Side-chain replacements in a minibinder directed at a TIGR03299 protein

The target was the phage/plasmid-like protein TIGR03299 from Bacteroidota, or possibly one domain of it.

Target sequence: MAHNINFNEQTGQHSFFSVKQKAWHGLGQIVEEYPTSKEALQFAGLDYEVIKSPLFTQSRAMTIGDAGELVEGMDITVPNYYATMRTDNNTVLGVVGRDYSIVQNRDAFSFFDAIVGGDGMQYETAGALGNGERIFITAKLPGYIKVGSDDYIEKYLFLTTSHDGSGSITAAFTPVRIVCQNSATRCAA

Starting binder sequence: DHSFRMSAKTFPGLLEVVQRARAEGFSERTLRRSLQRVHRKYPGELSPHDRRVFREFIDVIVETMFQ

In silico complex, binder last:
């Protein structure tokens, strides 16, 4: 049972929060009240932006300088490929093509907010995996599903997306609370 | 399992529809039709499974926005 929760060495914090209950990995923050989307971004360590930056390689030629030192080869731009980088700590998240469009972390939260209209979304967990290249959000929707005379199931919306060029976003509606794993489809109960 | 995958091209379309619905006060019918239309721009992006789950996802969105 290994976690892959992002650790930000700049802040000394794992990129994860949960409301009221500790996740199985025990990392990140426990908050007592449901946060707003802006607060959730901050609590989860997701308030970084992602940019595309040119990629370089180095020529193979190395030379001996006049003082006997090794002189590195020159930088050569790799055409048509870019690094995605988080701007808070300049960590590379992946390699993408020229036409790749970045979905920012805040846009994922904006989707949830638009569905509920602000006050009704209860963000339960959010965080980042690896170096921050994959993020996840779990929120409880208002209302419930009645399955018996006194039996009720809560509704959860789960979304995960990546900055590493995989190009896919996974979304789910589930009656089961989802807690992050390396894979967007696996949760610890 | 009620998960589905969508492309990074599809997600902005979904976001725009729900944001417009909130701002312009779409009827339930208009919202549902607009959400279903998001895929027409990108036919073949969803598997049969993902298309089925997406329809369920639309139901949840509409129910939530109109409760």
């Amino acid at each position: 049972m290994a976690h892959n929760i992002n650790f930000n060495e700049q802040t000394g914090q794992h990129s994860f929060f949960s409301v009221k209950q500790k996740a199985w990995h025990g990392l990140g923050q426990i908050v007592e009240e449901y946060p707003t989307s802006k607060e959730a971004l901050q609590f989860a360590g997701l308030d970084y932006e992602v940019i595309k930056s040119p990629l370089f390689t180095q020529s193979r030629a190395m030379t001996i300088g006049d003082a006997g030192e090794l002189v590195e080869g020159m930088d050569i731009t790799v055409p048509n490929y870019y690094a995605t980088m988080r701007t808070d700590n300049n960590t590379v998240l992946g390699v993408v093509g020229r036409d790749y469009s970045i979905v920012q972390n805040r846009d994922a939260f904006s989707f949830f907010d638009a569905i509920v209209g602000g006050d009704g979304m209860q963000y339960e967990t959010a965080g980042a995996l690896g170096n921050g290249e994959r993020i996840f959000i779990t929120a409880k929707l208002p209302g419930y599903i009645k399955v018996g005379s006194d039996d009720y199931i809560e509704k959860y919306l789960f979304l995960t997306t990546s900055h590493d060029g995989s190009g896919s976003i996974t979304a789910a509606f589930t009656p089961v609370r989802i807690v992050c794993q390396n894979s967007a489809t696996r949760c610890a109960a | 399992d009620h998960s589905f995958r969508m492309s990074a091209k599809t997600f902005p379309g979904l976001l725009e529809v729900v944001q417009r619905a909130r701002a312009e006060g779409f009827s339930e019918r208009t919202l549902r039709r607009s959400l279903q239309r998001v895929h027409r721009k990108y036919p073949g992006e969803l598997s049969p499974h993902d298309r089925r789950v997406f329809r369920e996802f639309i139901d949840v969105i509409v129910e939530t926005m109109f409760q």

All structures and effects on binding described here came from computational prediction, and are plausible estimates rather than measurements.

The first variant replaced Met6 with Ala in the starting binder, the initial incumbent. Met6, in the binder's strand, formed a backbone hydrogen bond with target Ile169 and also lay against that residue. The modelled interface deteriorated severely, and the variant could not be placed reliably on the target. Since alanine can make the same backbone bond, the strand pairing probably needed the support of a larger nonpolar side chain.

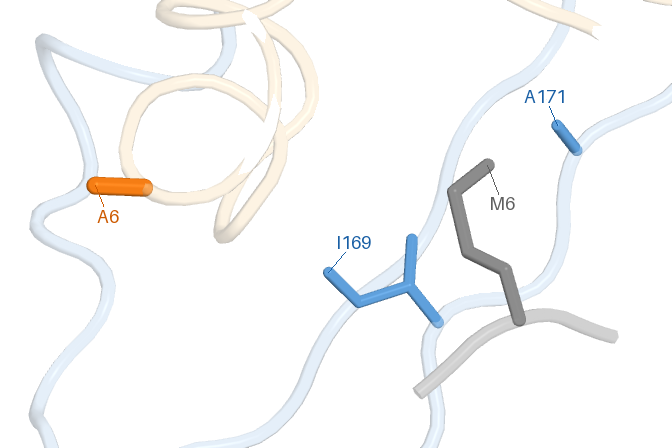
Met6 to Ala, laid onto the incumbent's pose near target Ile169 and Ala171, with the old side chain gray, the new one orange and target residues blue. Each close-up shows one of several predicted models, with close polar atoms joined by dashes; the text counts only contacts that most of the models share.

Gln19, in the binder's first helix, only grazed target Ser110 and Ala114. Its replacement with Arg left predicted binding essentially unchanged. Arg19 formed a salt bridge with target Asp107, while binder Phe11 lost contact with that aspartate. The gain may have been offset by this loss, or by the cost of drawing charged groups out of water.

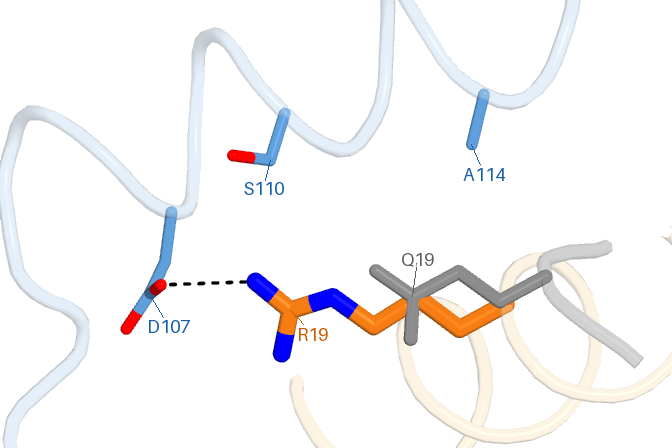
Gln19 to Arg, with target Asp107, Ser110 and Ala114.

Phe57 to Leu altered a residue of the third helix that rested on target Phe111, Leu157 and Ala171. The modelled interaction was about as strong as before. Leucine only brushed Leu157 and Ala171, and binder Ser3 and Phe4 lost their packing against target Ala172 and Ala171, respectively. An aromatic ring was apparently dispensable here, despite the looser fit.

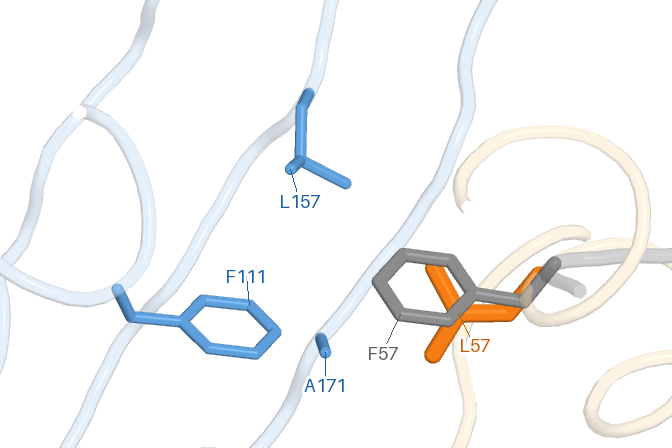
Phe57 to Leu, with target Phe111, Leu157 and Ala171.

The same Phe57, still seated on that nonpolar patch in the incumbent, was next replaced with Ile. This variant was predicted to bind far more weakly, and no dependable arrangement of the complex emerged. Because its isomer leucine had been tolerated, shape was the likely cause: isoleucine branches next to the backbone, which may have crowded the helix or kept the side chain from reaching the patch.

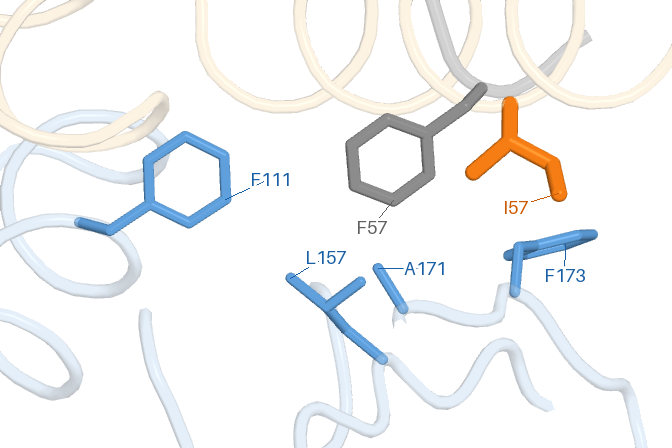
Phe57 to Ile, laid onto the incumbent's pose, with target Phe111, Leu157, Ala171 and Phe173.

Arg5, a strand residue in light contact with target Ser168, Ile169 and Thr170, was changed to Phe. The modelled interaction became much weaker. The ring only skimmed Ile169 and Thr170. Elsewhere, binder Ala8 lost its backbone hydrogen bond to target Gly167, Ser3 parted from target Ala172, and Phe11 from target Leu159. A rigid ring may have disturbed the lie of the strand, although these changes did not fully explain so large an effect.

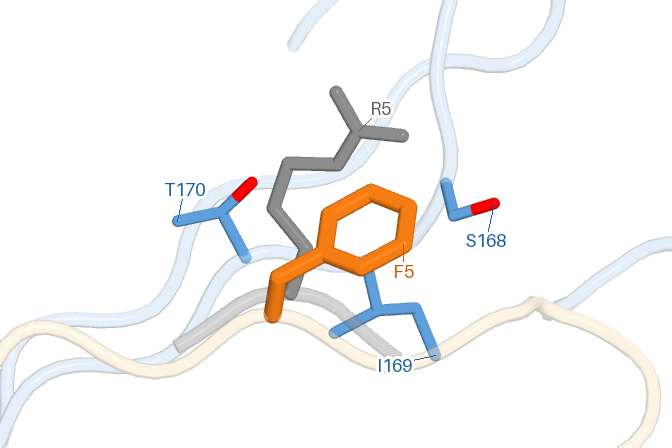
Arg5 to Phe, with target Ser168, Ile169 and Thr170.

Pro12, in the first helix, had no persistent contact with the target. Replacing it with Phe was predicted to strengthen binding, and this variant became the incumbent. Phe12 lay against target Ile102 and Val103, in a loop, and Asp107, in the adjoining helix. Binder Ala8 gave up its bond to target Gly167, and Val18 its contact with target Phe111. The benefit could have come from reaching unused surface, from removing a proline that constrained the helix, or from both.

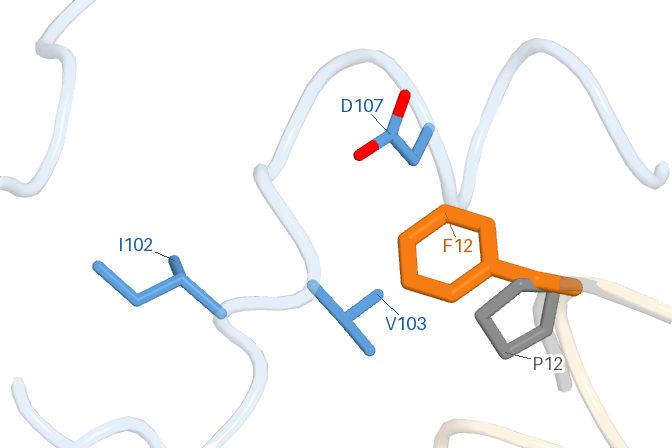
Pro12 to Phe, with target Ile102, Val103 and Asp107.

Further along the first helix, Arg22 hydrogen-bonded to the backbone of target Ala114, Ile115 and Val116, at the end of a helix. With Trp in its place, the modelled interface was of similar quality. Tryptophan kept the bond to Ala114 and leaned on Val116 and Gly117, while binder Val18, Ile61 and Met65 all lost contact with target Ile115. The new packing presumably just compensated for what was lost.

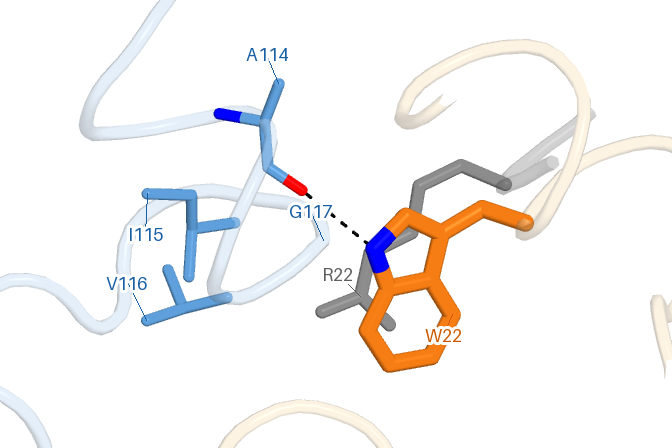
Arg22 to Trp, with target Ala114, Ile115, Val116 and Gly117.

Leu14 to Pro concerned a residue of the first helix that made only glancing contact with target Phe111. The replacement was predicted to weaken binding drastically, leaving the binder without a credible position on the target. Proline lacks the amide hydrogen needed within a helix, so it probably distorted the segment that presented binder Phe11, Phe12 and Leu15.

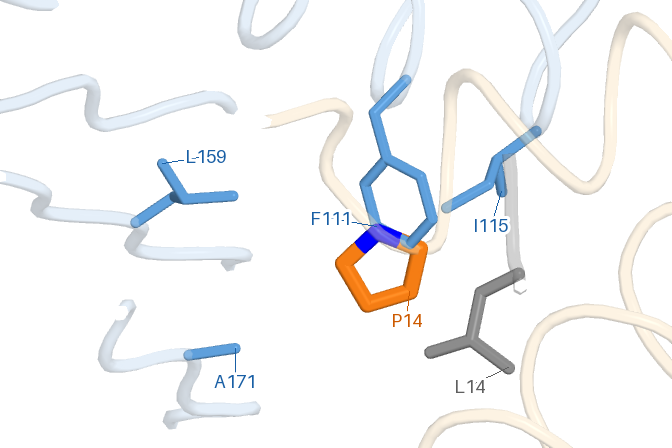
Leu14 to Pro, laid onto the incumbent's pose, with target Phe111, Ile115, Leu159 and Ala171.

Binder Phe11, nestled among target Val103, Asp107, Phe111, Leu159 and Ile169, was replaced with Val. A sharp deterioration of the modelled interface followed. Valine reached only Phe111 and Ile169, and binder Val18 and Met65 came away from target Ile115. The small side chain seemed unable to fill the largely hydrophobic pocket between the target's helix and strands.

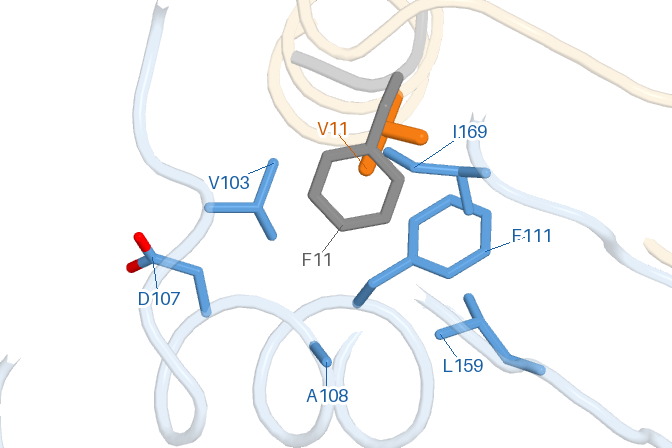
Phe11 to Val, with target Val103, Asp107, Ala108, Phe111, Leu159 and Ile169.

The incumbent's Phe12, which covered target Ile102, Val103 and Asp107, was then changed to His. Predicted binding held steady. Histidine stayed against Val103 and hydrogen-bonded to the backbone of Ile102. Binder Ala8, Leu15 and Val18 gained contacts with target Ser101, Asp107 and Phe111, respectively, whereas Arg5 left target Ser168 and Val18 left target Ile115. A polar bond could apparently stand in for some nonpolar contact at this loop.

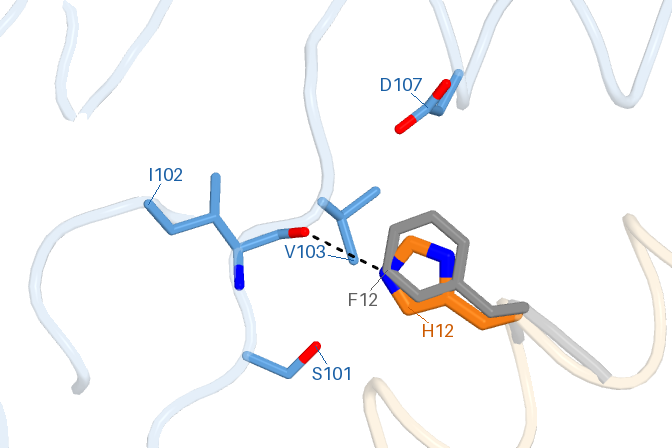
Phe12 to His, with target Ser101, Ile102, Val103 and Asp107.

Arg22 to Asn shortened the side chain that bonded to the backbone of target Ala114, Ile115 and Val116. It made no appreciable difference to the modelled interaction. Asparagine retained only the bond to Ala114, as tryptophan had done, suggesting that neither the positive charge nor the additional bonds of arginine were essential.

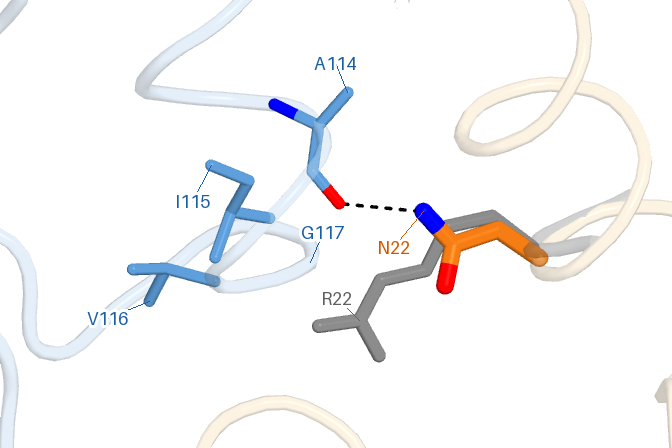
Arg22 to Asn, with target Ala114, Ile115, Val116 and Gly117.

In the third helix, Thr64 sat against target Ile115, Val116 and Pro142. The variant with Glu there was predicted to bind about as tightly as the incumbent. Glutamate kept the Ile115 contact, exchanged the others for Leu141, and formed a salt bridge with target Lys155. The ion pair probably did little more than repay the cost of bringing a charge beside nonpolar residues.

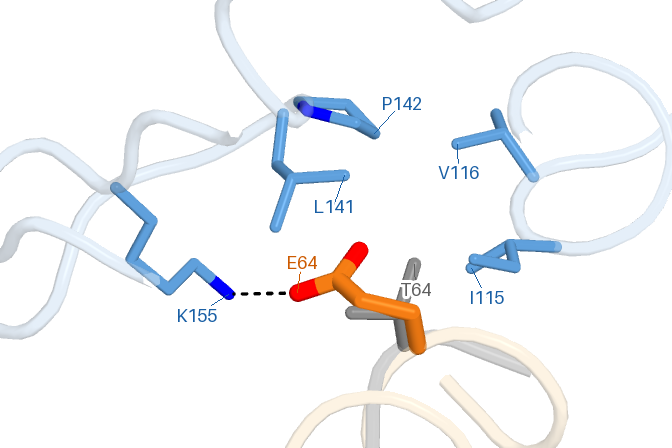
Thr64 to Glu, with target Ile115, Val116, Leu141, Pro142 and Lys155.

Another variant replaced Phe12 with Arg, removing the ring that lay over target Ile102, Val103 and Asp107. The modelled interface neither improved nor deteriorated noticeably. Arginine hydrogen-bonded to target Ser101, which binder Ala8 now also touched. As Phe, His and Arg performed alike, the earlier gain likely reflected removal of proline or the ability to reach this loop, more than any particular ring packing.

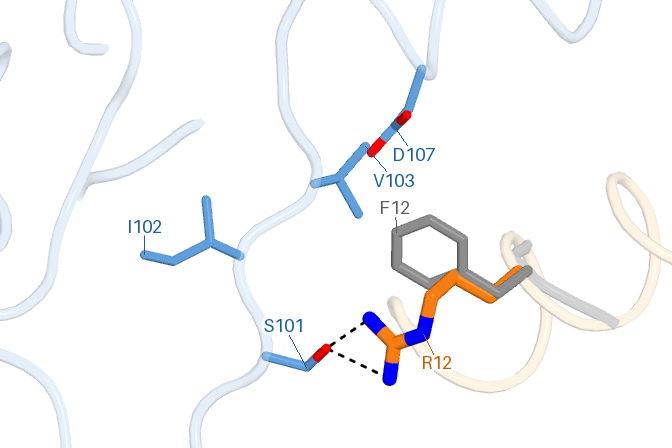
Phe12 to Arg, with target Ser101, Ile102, Val103 and Asp107.

Glu63, in the third helix and in marginal contact with target Lys155, was replaced with Gly. Predicted binding remained much as it had been. Glycine made no lasting contact with the target, so the nearby opposite charges had presumably contributed little, and the helix seemed to tolerate added flexibility near its end.

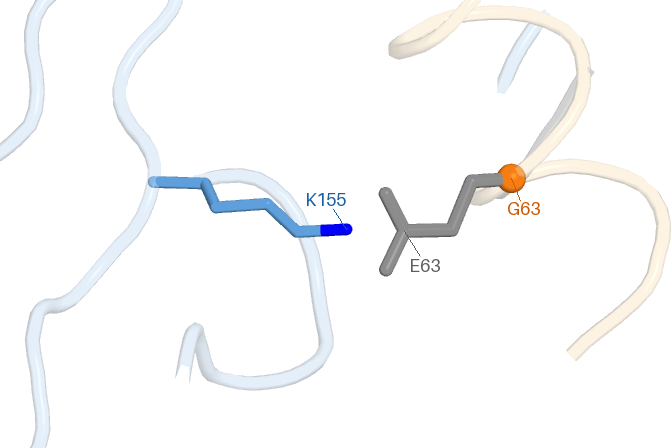
Glu63 to Gly, with target Lys155.

Arg5, which in the incumbent rested against target Ser168, was changed to Met. The strength of the modelled interaction hardly shifted. Methionine preserved the Ser168 contact, implying that the charge was unnecessary. Arg and Met are both long and flexible, which might explain why they suited this position when Phe had not, although Phe was tested in an earlier incumbent.

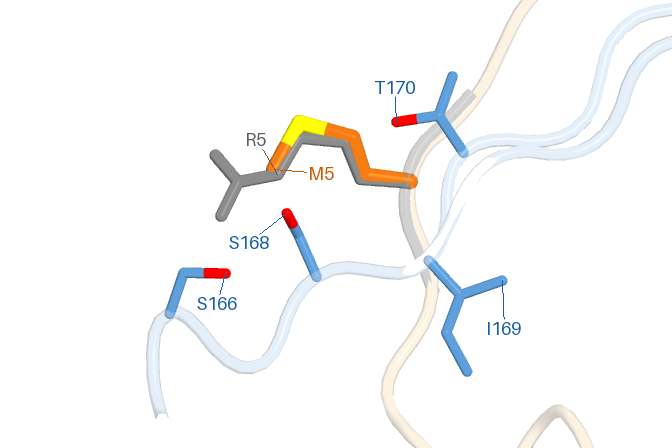
Arg5 to Met, with target Ser166, Ser168, Ile169 and Thr170.

Gln19 to Arg was tried again, now in the presence of Phe12, where the glutamine only brushed target Ala114. Once more, predicted binding was practically unaffected. Arginine grazed Ser110 and Ala114 but formed no salt bridge with Asp107. The similar outcome with and without that bridge suggested a peripheral position.

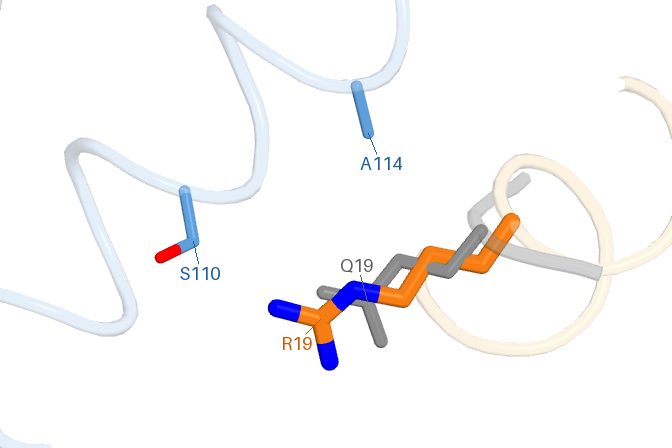
Gln19 to Arg, with target Ser110 and Ala114.

Leu15, in the first helix and in contact with target Phe111, was replaced with Phe. The modelled interface improved, and the variant became the incumbent. Phe15 extended across target Asp107, Ser110 and Phe111. Binder Ala8 gained contact with target Ser101, while Thr64 lost contact with target Pro142. The broader ring probably covered the face of the target helix more completely than leucine had.

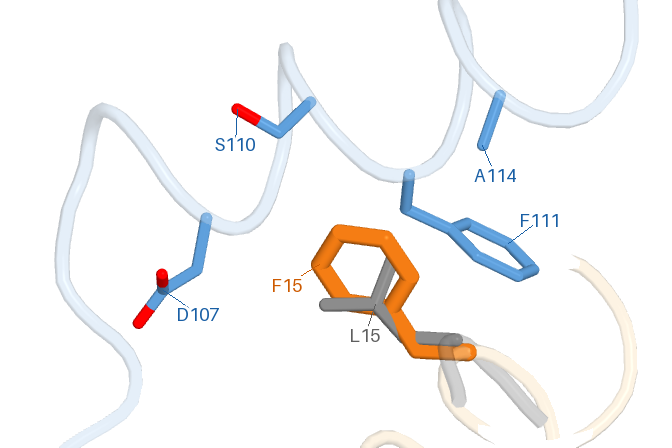
Leu15 to Phe, with target Asp107, Ser110, Phe111 and Ala114.

The best design overall carried forward only Pro12 to Phe and Leu15 to Phe. It was predicted, with a confidently modelled interface, to bind far more tightly than the starting binder.

Final binder sequence: DHSFRMSAKTFFGLFEVVQRARAEGFSERTLRRSLQRVHRKYPGELSPHDRRVFREFIDVIVETMFQ

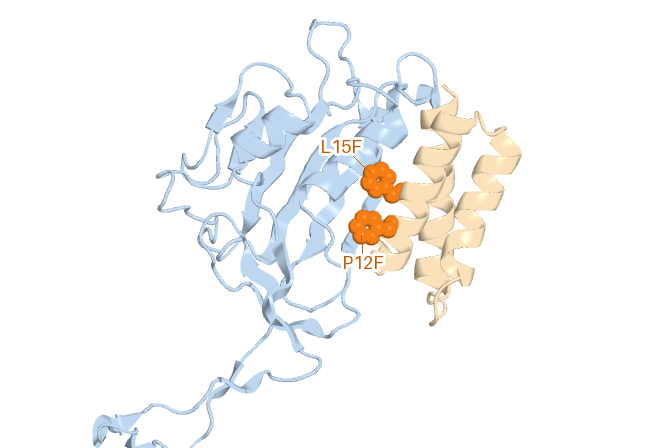
The whole final complex, with the target pale blue, the binder pale orange and the side chains that differ from the start as orange spheres.

Taken together, the predictions favored a binder that paired its strand, through Phe4 and Met6, with target Ala171 and Ile169, and covered the hydrophobic surface around target Phe111 and Ile115 with its first and third helices. The favored side chains were a long nonpolar one at binder position 6, large aromatics at 11 and 15, and Phe or Leu at 57. At position 12, Phe, His and Arg all served in reaching the target loop from Ser101 to Val103. Position 22 accepted varied hydrogen-bond donors toward the backbone of Ala114, and position 5 suited flexible chains. Binder Val18, Val60, Ile61 and Met65 supplied further nonpolar contact but were not varied.

The predictions argued against shrinking Met6 or Phe11, and against Ile at 57, Phe at 5, and proline at 12 or, especially, 14. Added salt bridges to target Asp107 or Lys155 brought no predicted advantage, so the models favored a well-filled hydrophobic surface and an undisturbed backbone over extra charge pairs.